Student: The target is the RimI-family acetyltransferase from Commensalibacter communis: MPVIHNTKFTIRPLEADNSGLLIDLFVKSIHETANKDYSPEQIKAWSQINPEQWHNKFKELTTWVAITKENFIIGFISLQATHHIEMLYVHPTYQRIGVAAQLLKKLEDQEMIHHIKMLSTDASITAKPFFEKHQFTVVTHQHVYCRGQLLTNFQMKKYF

The starting design is a 64-residue minibinder: LEEVLKKLTPEQIKEYTESANRTLDEVEAQGGEPDNSPYRVDIPLTDEEAPYFLAILQYLASQR

The predicted pose of the binder on its target:
């Protein structure tokens, strides 16, 4: 199997009407990276997709994707409002080549962030170390209800 | 459920029941969400307390 450590990619916006392209990546990322931190039942609850709700949710988000020269989307980040990172997912095959870091940098370089001087997110147990490495701190250890399961996550913030 | 309730104080049972009902009311009002944080539990729970809260919540959901 070829090693993917030298994959080149670029970051670009994705129009909300194209959010359906992200579903496979979202499901794969959760199933393949979160199983160390969450039960199979929690992962099933988290990864279920209602297509209409998914589409409507992305109408309220600003989304950037990491895309390869072959036009494969290998990661995305979505901003809600001016300061809240609603989603950050990287394809499991393309981990550890800087995809998440470059997506976050793209978002942090947006002009509006310079005015509000803060970013927030609700990080999974799995994602928490990434956000901590990038100077986010835990504000609240919390639980969320999702389709018959409780999932631990962390409200985190970064101030500039 | 009965074994769960035996391990909780009356105050915890009241607090968890009220919070679980607020969560379920919100779920019904909004139809659910496909994301990873759709309905924050509005009281602080430790990871050790969360299974007891979930048992109460699942019971209450089954009664609706």
């Amino acid at each position: 199997m070829p090693v993917i450590h030298n994959t080149k990619f670029t970051i670009r916006p994705l129009e909300a009407d194209n959010s359906g392209l992200l579903i496979d990546l979202f499901v794969k990322s959760i199933h393949e990276t979160a199983n160390k931190d969450y039960s199979p039942e929690q992962i099933k609850a988290w990864s279920q997709i209602n297509p209409e709700q998914w589409h409507n949710k992305f109408k309220e988000l600003t989304t950037w994707v990491a895309i390869t020269k072959e036009n494969f989307i290998i990661g995305f980040i979505s901003l809600q409002a001016t300061h809240h990172i609603e989603m950050l997912y990287v394809h499991p095959t393309y981990q550890r080549i800087g995809v998440a870091a470059q997506l976050l940098k793209k978002l942090e370089d947006q002009e509006m962030i310079h005015h509000i001087k803060m970013l927030s997110t609700d990080a999974s147990i799995t994602a928490k170390p990434f956000f901590e490495k990038h100077q986010f701190t835990v504000v609240t250890h919390q639980h969320v209800y999702c389709r018959g399961q409780l999932l631990t996550n962390f409200q985190m913030k970064k101030y500039f | 459920l009965e074994e769960v309730l035996k391990k909780l104080t009356p105050e915890q049972i009241k607090e968890y029941t009220e919070s679980a009902n607020r969560t379920l009311d919100e779920v019904e009002a909004q139809g659910g969400e496909p994301d990873n944080s759709p309905y924050r539990v509005d009281i602080p729970l430790t990871d050790e307390e969360a299974p007891y809260f979930l048992a109460i919540l699942q019971y209450l959901a089954s009664q609706r």

How does it sit?

Tutor: Every structure and binding effect here is computed, not measured. The binder's loop pairs with a target strand, with backbone hydrogen bonds from Tyr39 to target Tyr145 and from Val41 to target His143. Binder Asp47 hydrogen-bonds to target His141, His143 and Thr152. From the binder's second and third helices, Thr23, Leu24, Val27 and Leu57 gather against target Tyr145.

Student: What do L24I and D35A do?

Tutor: The design ranks about the same, so the start remains the current lead. In the second helix, Ile24 gives up leucine's contact with target Tyr145. In the loop, Asp35 lay against target Lys57, while Ala35 only grazes target Arg147. Neither old contact seems essential.

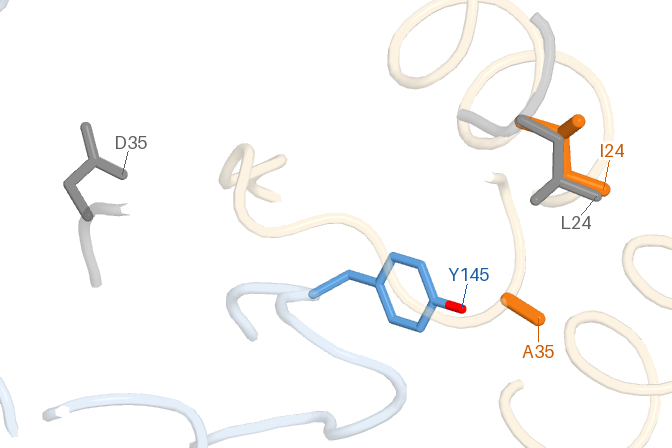
L24I and D35A with target Tyr145, the old binder overlaid on the new pose; old side chains are gray, new ones orange and target residues blue. Here and below, any dashes link polar atoms that lie close in one sampled model; the text follows the consensus of the predictions, so the two can differ.

Student: And P34D with D35S?

Tutor: Predicted affinity rises sharply, and this becomes the current lead. Loop residue Pro34 only brushed the target, whereas Asp34 hydrogen-bonds to target Asn50. Ser35 trades the contact with target Lys57 for a hydrogen bond to target Gln53, and both new residues bond to target Arg147 through their backbones. The pose shifts, adding bonds from binder Glu33 to target Tyr145 and from binder Asn36 to target Asn50's backbone. Removing proline may let the loop fit this polar patch, but neither edit can be credited alone.

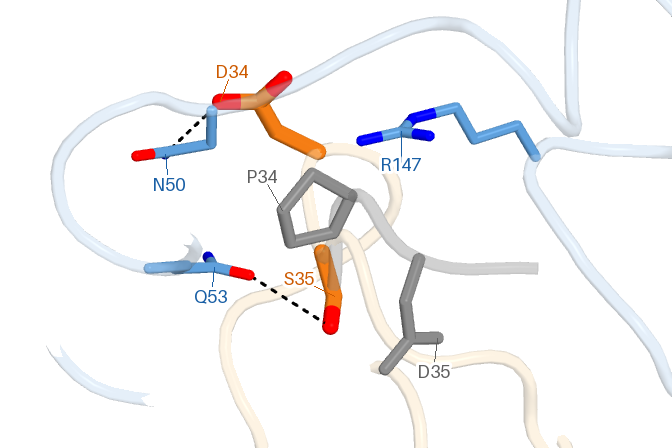
P34D and D35S with target Asn50, Gln53 and Arg147, the old binder overlaid on the new pose.

Student: What about D34Y and R40N?

Tutor: That design ranks far lower. Tyr34 rests against target Gln48 and Asn50 without aspartate's hydrogen bonds, and binder Asn36 loses target Gln53. Further along the loop, Arg40 lay against target Gln142, while Asn40 hardly reaches the strand. Either edit could be responsible.

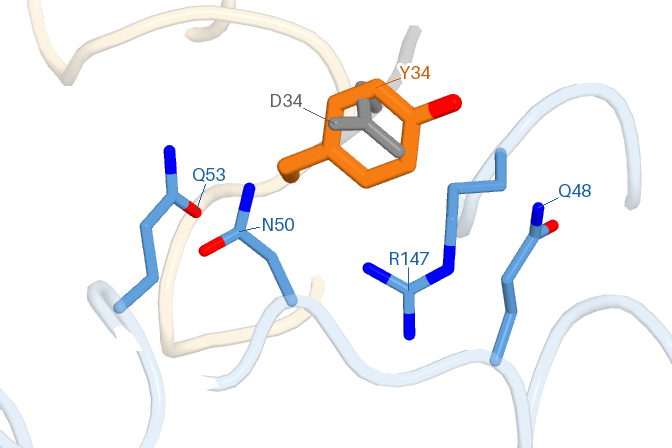
D34Y with target Gln48, Asn50, Gln53 and Arg147.

Student: How do L54Q and Q58R fare in the third helix?

Tutor: They are expected to hurt. Gln54 keeps leucine's contact with target Leu150 and adds a hydrogen bond to its backbone. Arg58 keeps the bond to target Gly148's backbone and adds one to target Gln149, but binder Asp34 loses its bond to target Asn50. Extra hydrogen bonds may not repay the cost of stripping water from polar groups.

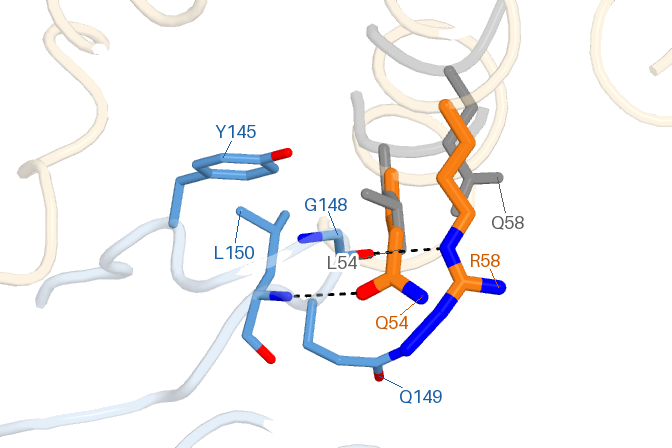
L54Q and Q58R with target Tyr145, Gly148, Gln149 and Leu150.

Student: And F53W, in the same helix?

Tutor: It is far inferior by the score. Phe53 lightly touches target Leu150, but the tryptophan design cannot be placed reliably. The larger ring may not fit, though there are no dependable contacts to confirm that.

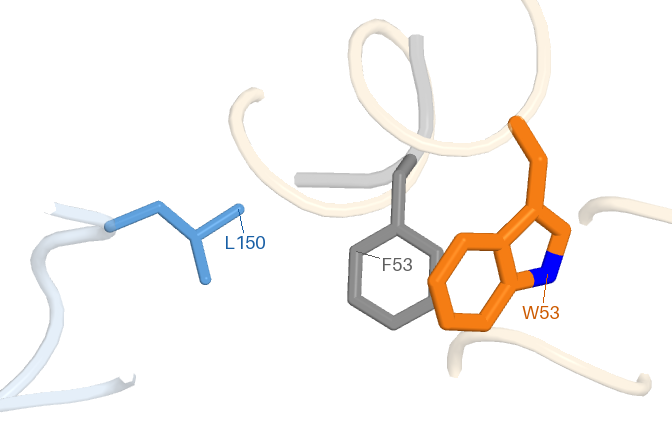
F53W with target Leu150.

Student: What happens with E33W in the loop?

Tutor: Predicted affinity falls. Glu33 lies against target Tyr145 and hydrogen-bonds to it, while its backbone bonds to target Arg147. Trp33 merely leans on that arginine, and binder Asp34's bond to target Asn50 goes too. A carboxylate can accept a bond from tyrosine's hydroxyl, a role tryptophan probably cannot fill.

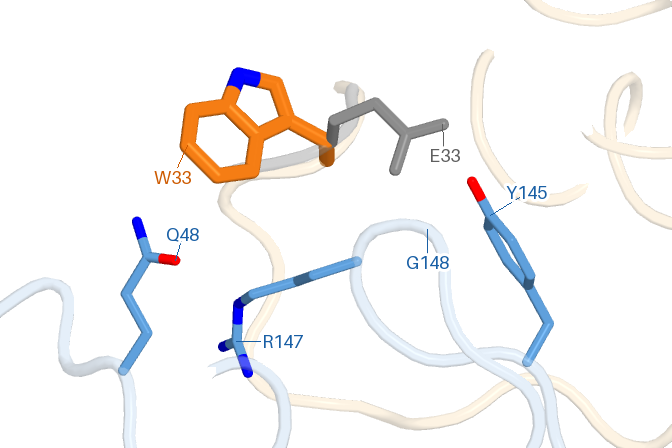
E33W with target Gln48, Tyr145, Arg147 and Gly148.

Student: What does V41N do?

Tutor: It is expected to hurt badly. Val41 both pairs backbones with target His143 and nestles against it, whereas Asn41 makes just a hydrogen bond to its backbone. Binder Asp34, Asn36 and Arg40 also lose contacts. Valine's branched shape favors an extended chain, which may keep the loop aligned with the strand.

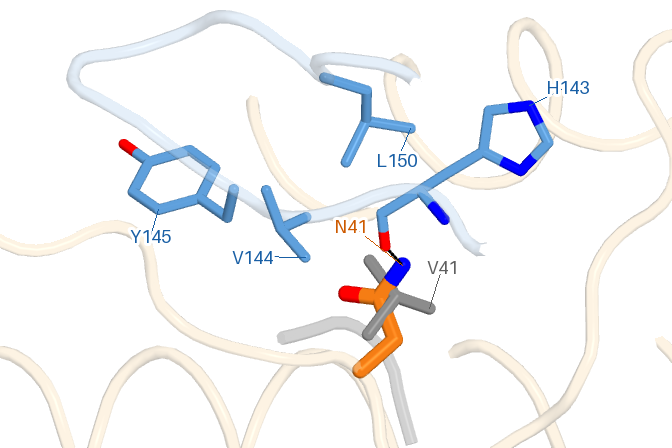
V41N with target His143, Val144, Tyr145 and Leu150.

Student: And L57R in the third helix?

Tutor: The design ranks much lower. Arg57 still touches target Tyr145 and even hydrogen-bonds to it, and binder Leu54 now reaches it too. However, binder Thr23 loses that tyrosine, and binder Glu33 and Asp34 lose bonds to target Arg147 and Asn50, respectively. A long, charged side chain probably disturbs the cluster around the ring.

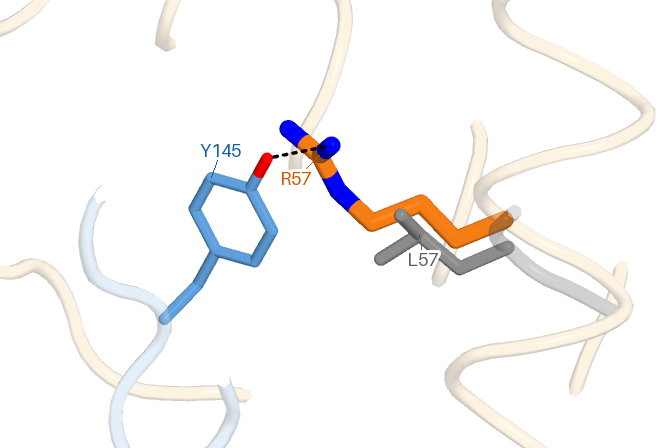
L57R with target Tyr145.

Student: How about R40T with D47H?

Tutor: Predicted affinity falls steeply, and no trustworthy pose emerges. These loop edits replace the arginine beside target Gln142 and the aspartate bonded to target His141, His143 and Thr152. Losing that carboxylate network is a plausible cause, but the pair does not isolate it.

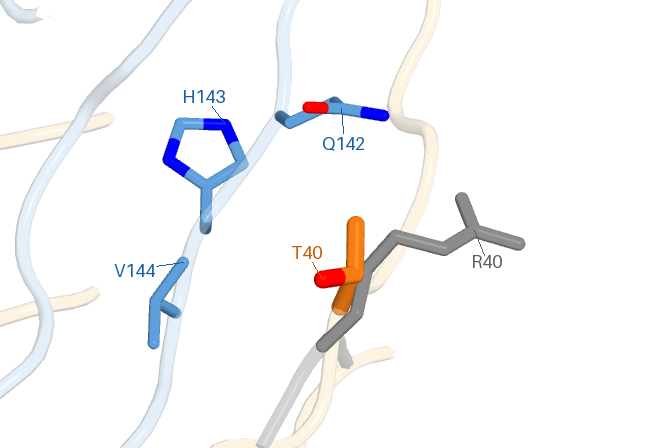
R40T with target Gln142, His143 and Val144.

Student: And R40E alone?

Tutor: It is inferior by the score. Glu40 lies against target Gln142 as arginine did, while binder Asp34 loses its bond to target Asn50. The charge reversal may matter, but the local contacts do not explain the drop.

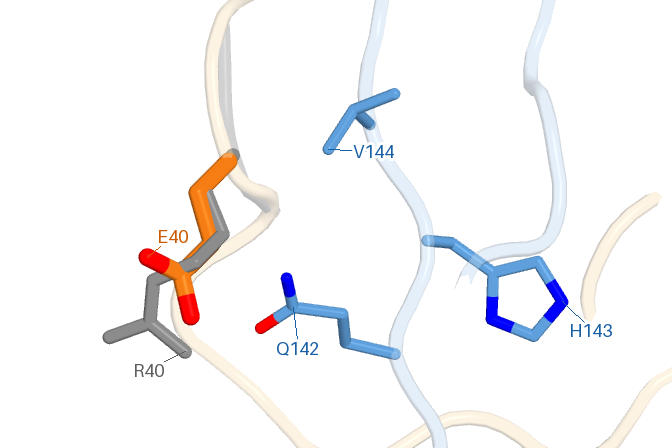
R40E with target Gln142, His143 and Val144.

Student: What do P38I and L45V do together?

Tutor: The design ranks far lower. In the current lead's loop, Pro38 sits against target Val144, and Leu45's backbone bonds to target His143. The edited binder's placement is too uncertain to show what becomes of either contact.

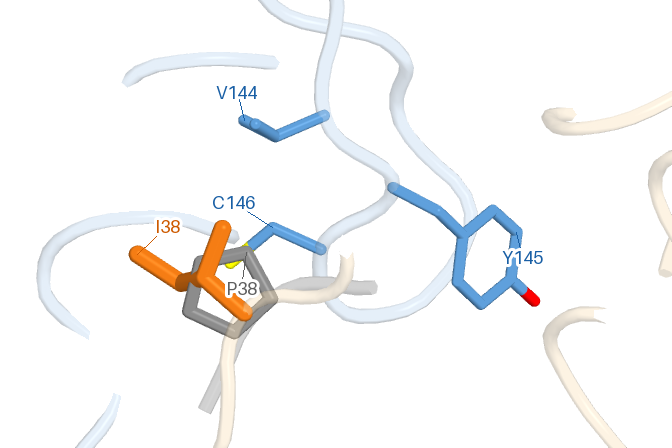
P38I with target Val144, Tyr145 and Cys146.

Student: What about D34N?

Tutor: Predicted affinity is essentially unchanged, and the current lead stays. Asn34 keeps the backbone bond to target Arg147 but drops the bond to target Asn50. That suggests neither the latter bond nor the negative charge is essential, so losing that bond is a weak explanation for the earlier drops.

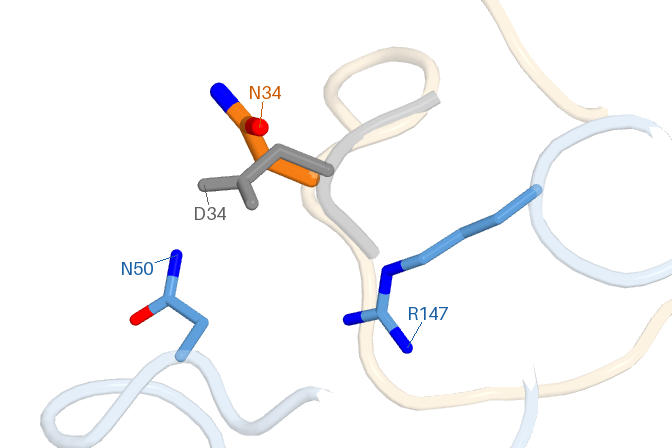
D34N with target Asn50 and Arg147.

Student: And P38I by itself?

Tutor: It is expected to help, and this design becomes the current lead. Ile38 keeps proline's contact with target Val144 and extends to target Cys146, although binder Asp34 loses its bond to target Asn50. The larger hydrophobic side chain probably covers this nonpolar patch better. This also points to L45V as the liability in the earlier pair, at least alongside Ile38.

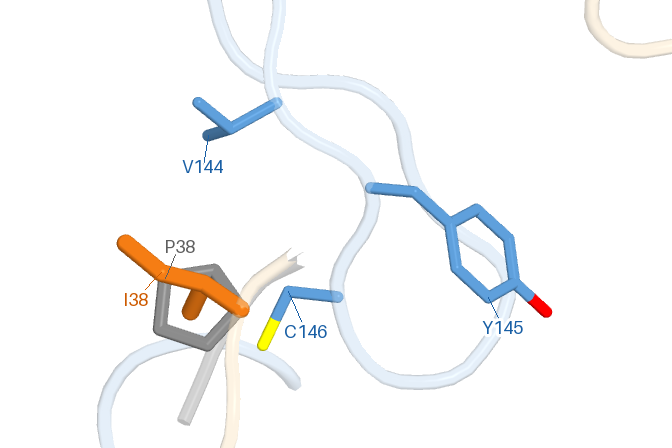
P38I with target Val144, Tyr145 and Cys146.

Student: How do S37R and R40P compare with that?

Tutor: They rank about level and are not carried forward. Arg37, like serine, only skims the target. Pro40 touches target Val144 instead of Gln142, and binder Asn36 stops resting against target Gln53. Arginine therefore seems replaceable at position 40, although the two loop edits could be offsetting each other.

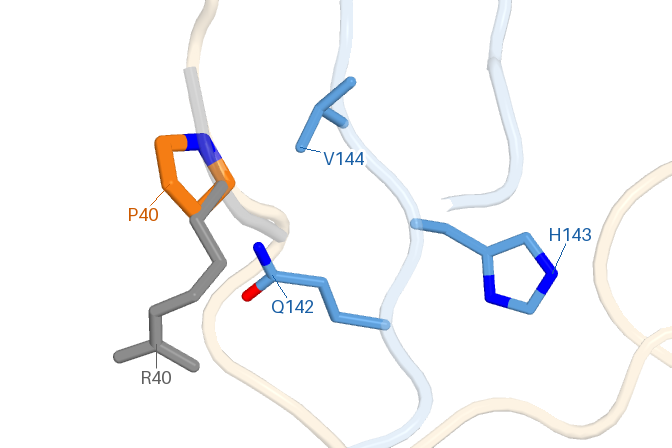
R40P with target Gln142, His143 and Val144.

Student: What does Q30D do in the second helix?

Tutor: It is far inferior by the score. Neither Gln30 nor Asp30 makes lasting contact with the target. Binder Leu45 gains contact with target His143 and binder Asn36 loses target Ile49, which hardly explains so large a drop. Aspartate may destabilize the helix, which it suits less well than glutamine.

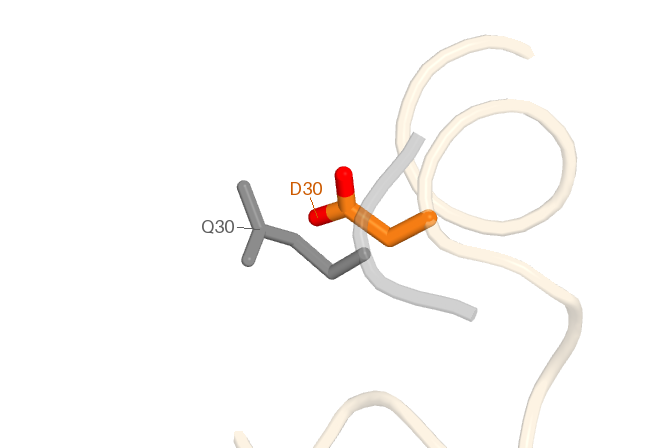
Q30D, with no target residue close enough to draw.

Student: And E33F?

Tutor: Predicted affinity falls sharply. Phe33 settles against target Arg147 and Gly148, giving up glutamate's hydrogen bond and packing with target Tyr145. A regained backbone bond from binder Asp34 to target Arg147 does not compensate. As with tryptophan, an aromatic ring seems a poor substitute for this acceptor.

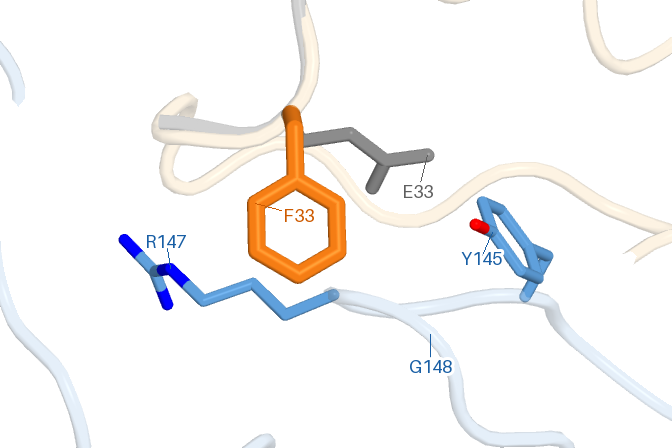
E33F with target Tyr145, Arg147 and Gly148.

Student: Which design ranks highest overall?

Tutor: The one carrying P34D, D35S and P38I, which ranks far higher than the start and has a confidently predicted interface: LEEVLKKLTPEQIKEYTESANRTLDEVEAQGGEDSNSIYRVDIPLTDEEAPYFLAILQYLASQR

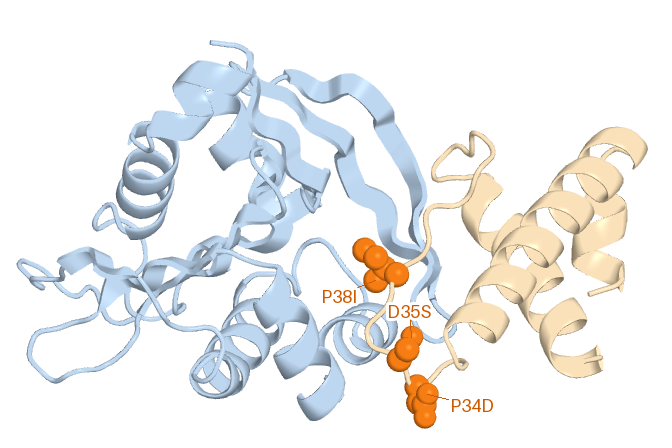
The whole final complex, target pale blue and binder pale orange, with the side chains changed by P34D, D35S and P38I as orange spheres.

Student: So what does this target want from a binder?

Tutor: The predictions favor a loop that pairs with target His143 and Tyr145 through binder Val41 and Tyr39, with hydrophobic Ile38 covering target Val144 and Cys146. Around target Tyr145, they favor nonpolar Leu57, alongside binder Thr23 and Val27, and an acceptor such as Glu33. Small polar residues at binder positions 34 to 36 appear to suit target Asn50, Gln53 and Arg147. The best design also keeps Asp47's hydrogen-bond network, Phe53 and Leu54 against target Leu150, and Gln58 bonded to target Gly148.

In the binder, the predictions disfavor aromatics at 33, asparagine at 41, arginine at 57, tryptophan at 53, aspartate at 30, glutamate at 40 and probably valine at 45. They favor keeping nonpolar side chains where these already pack, even when a polar replacement offers an extra hydrogen bond.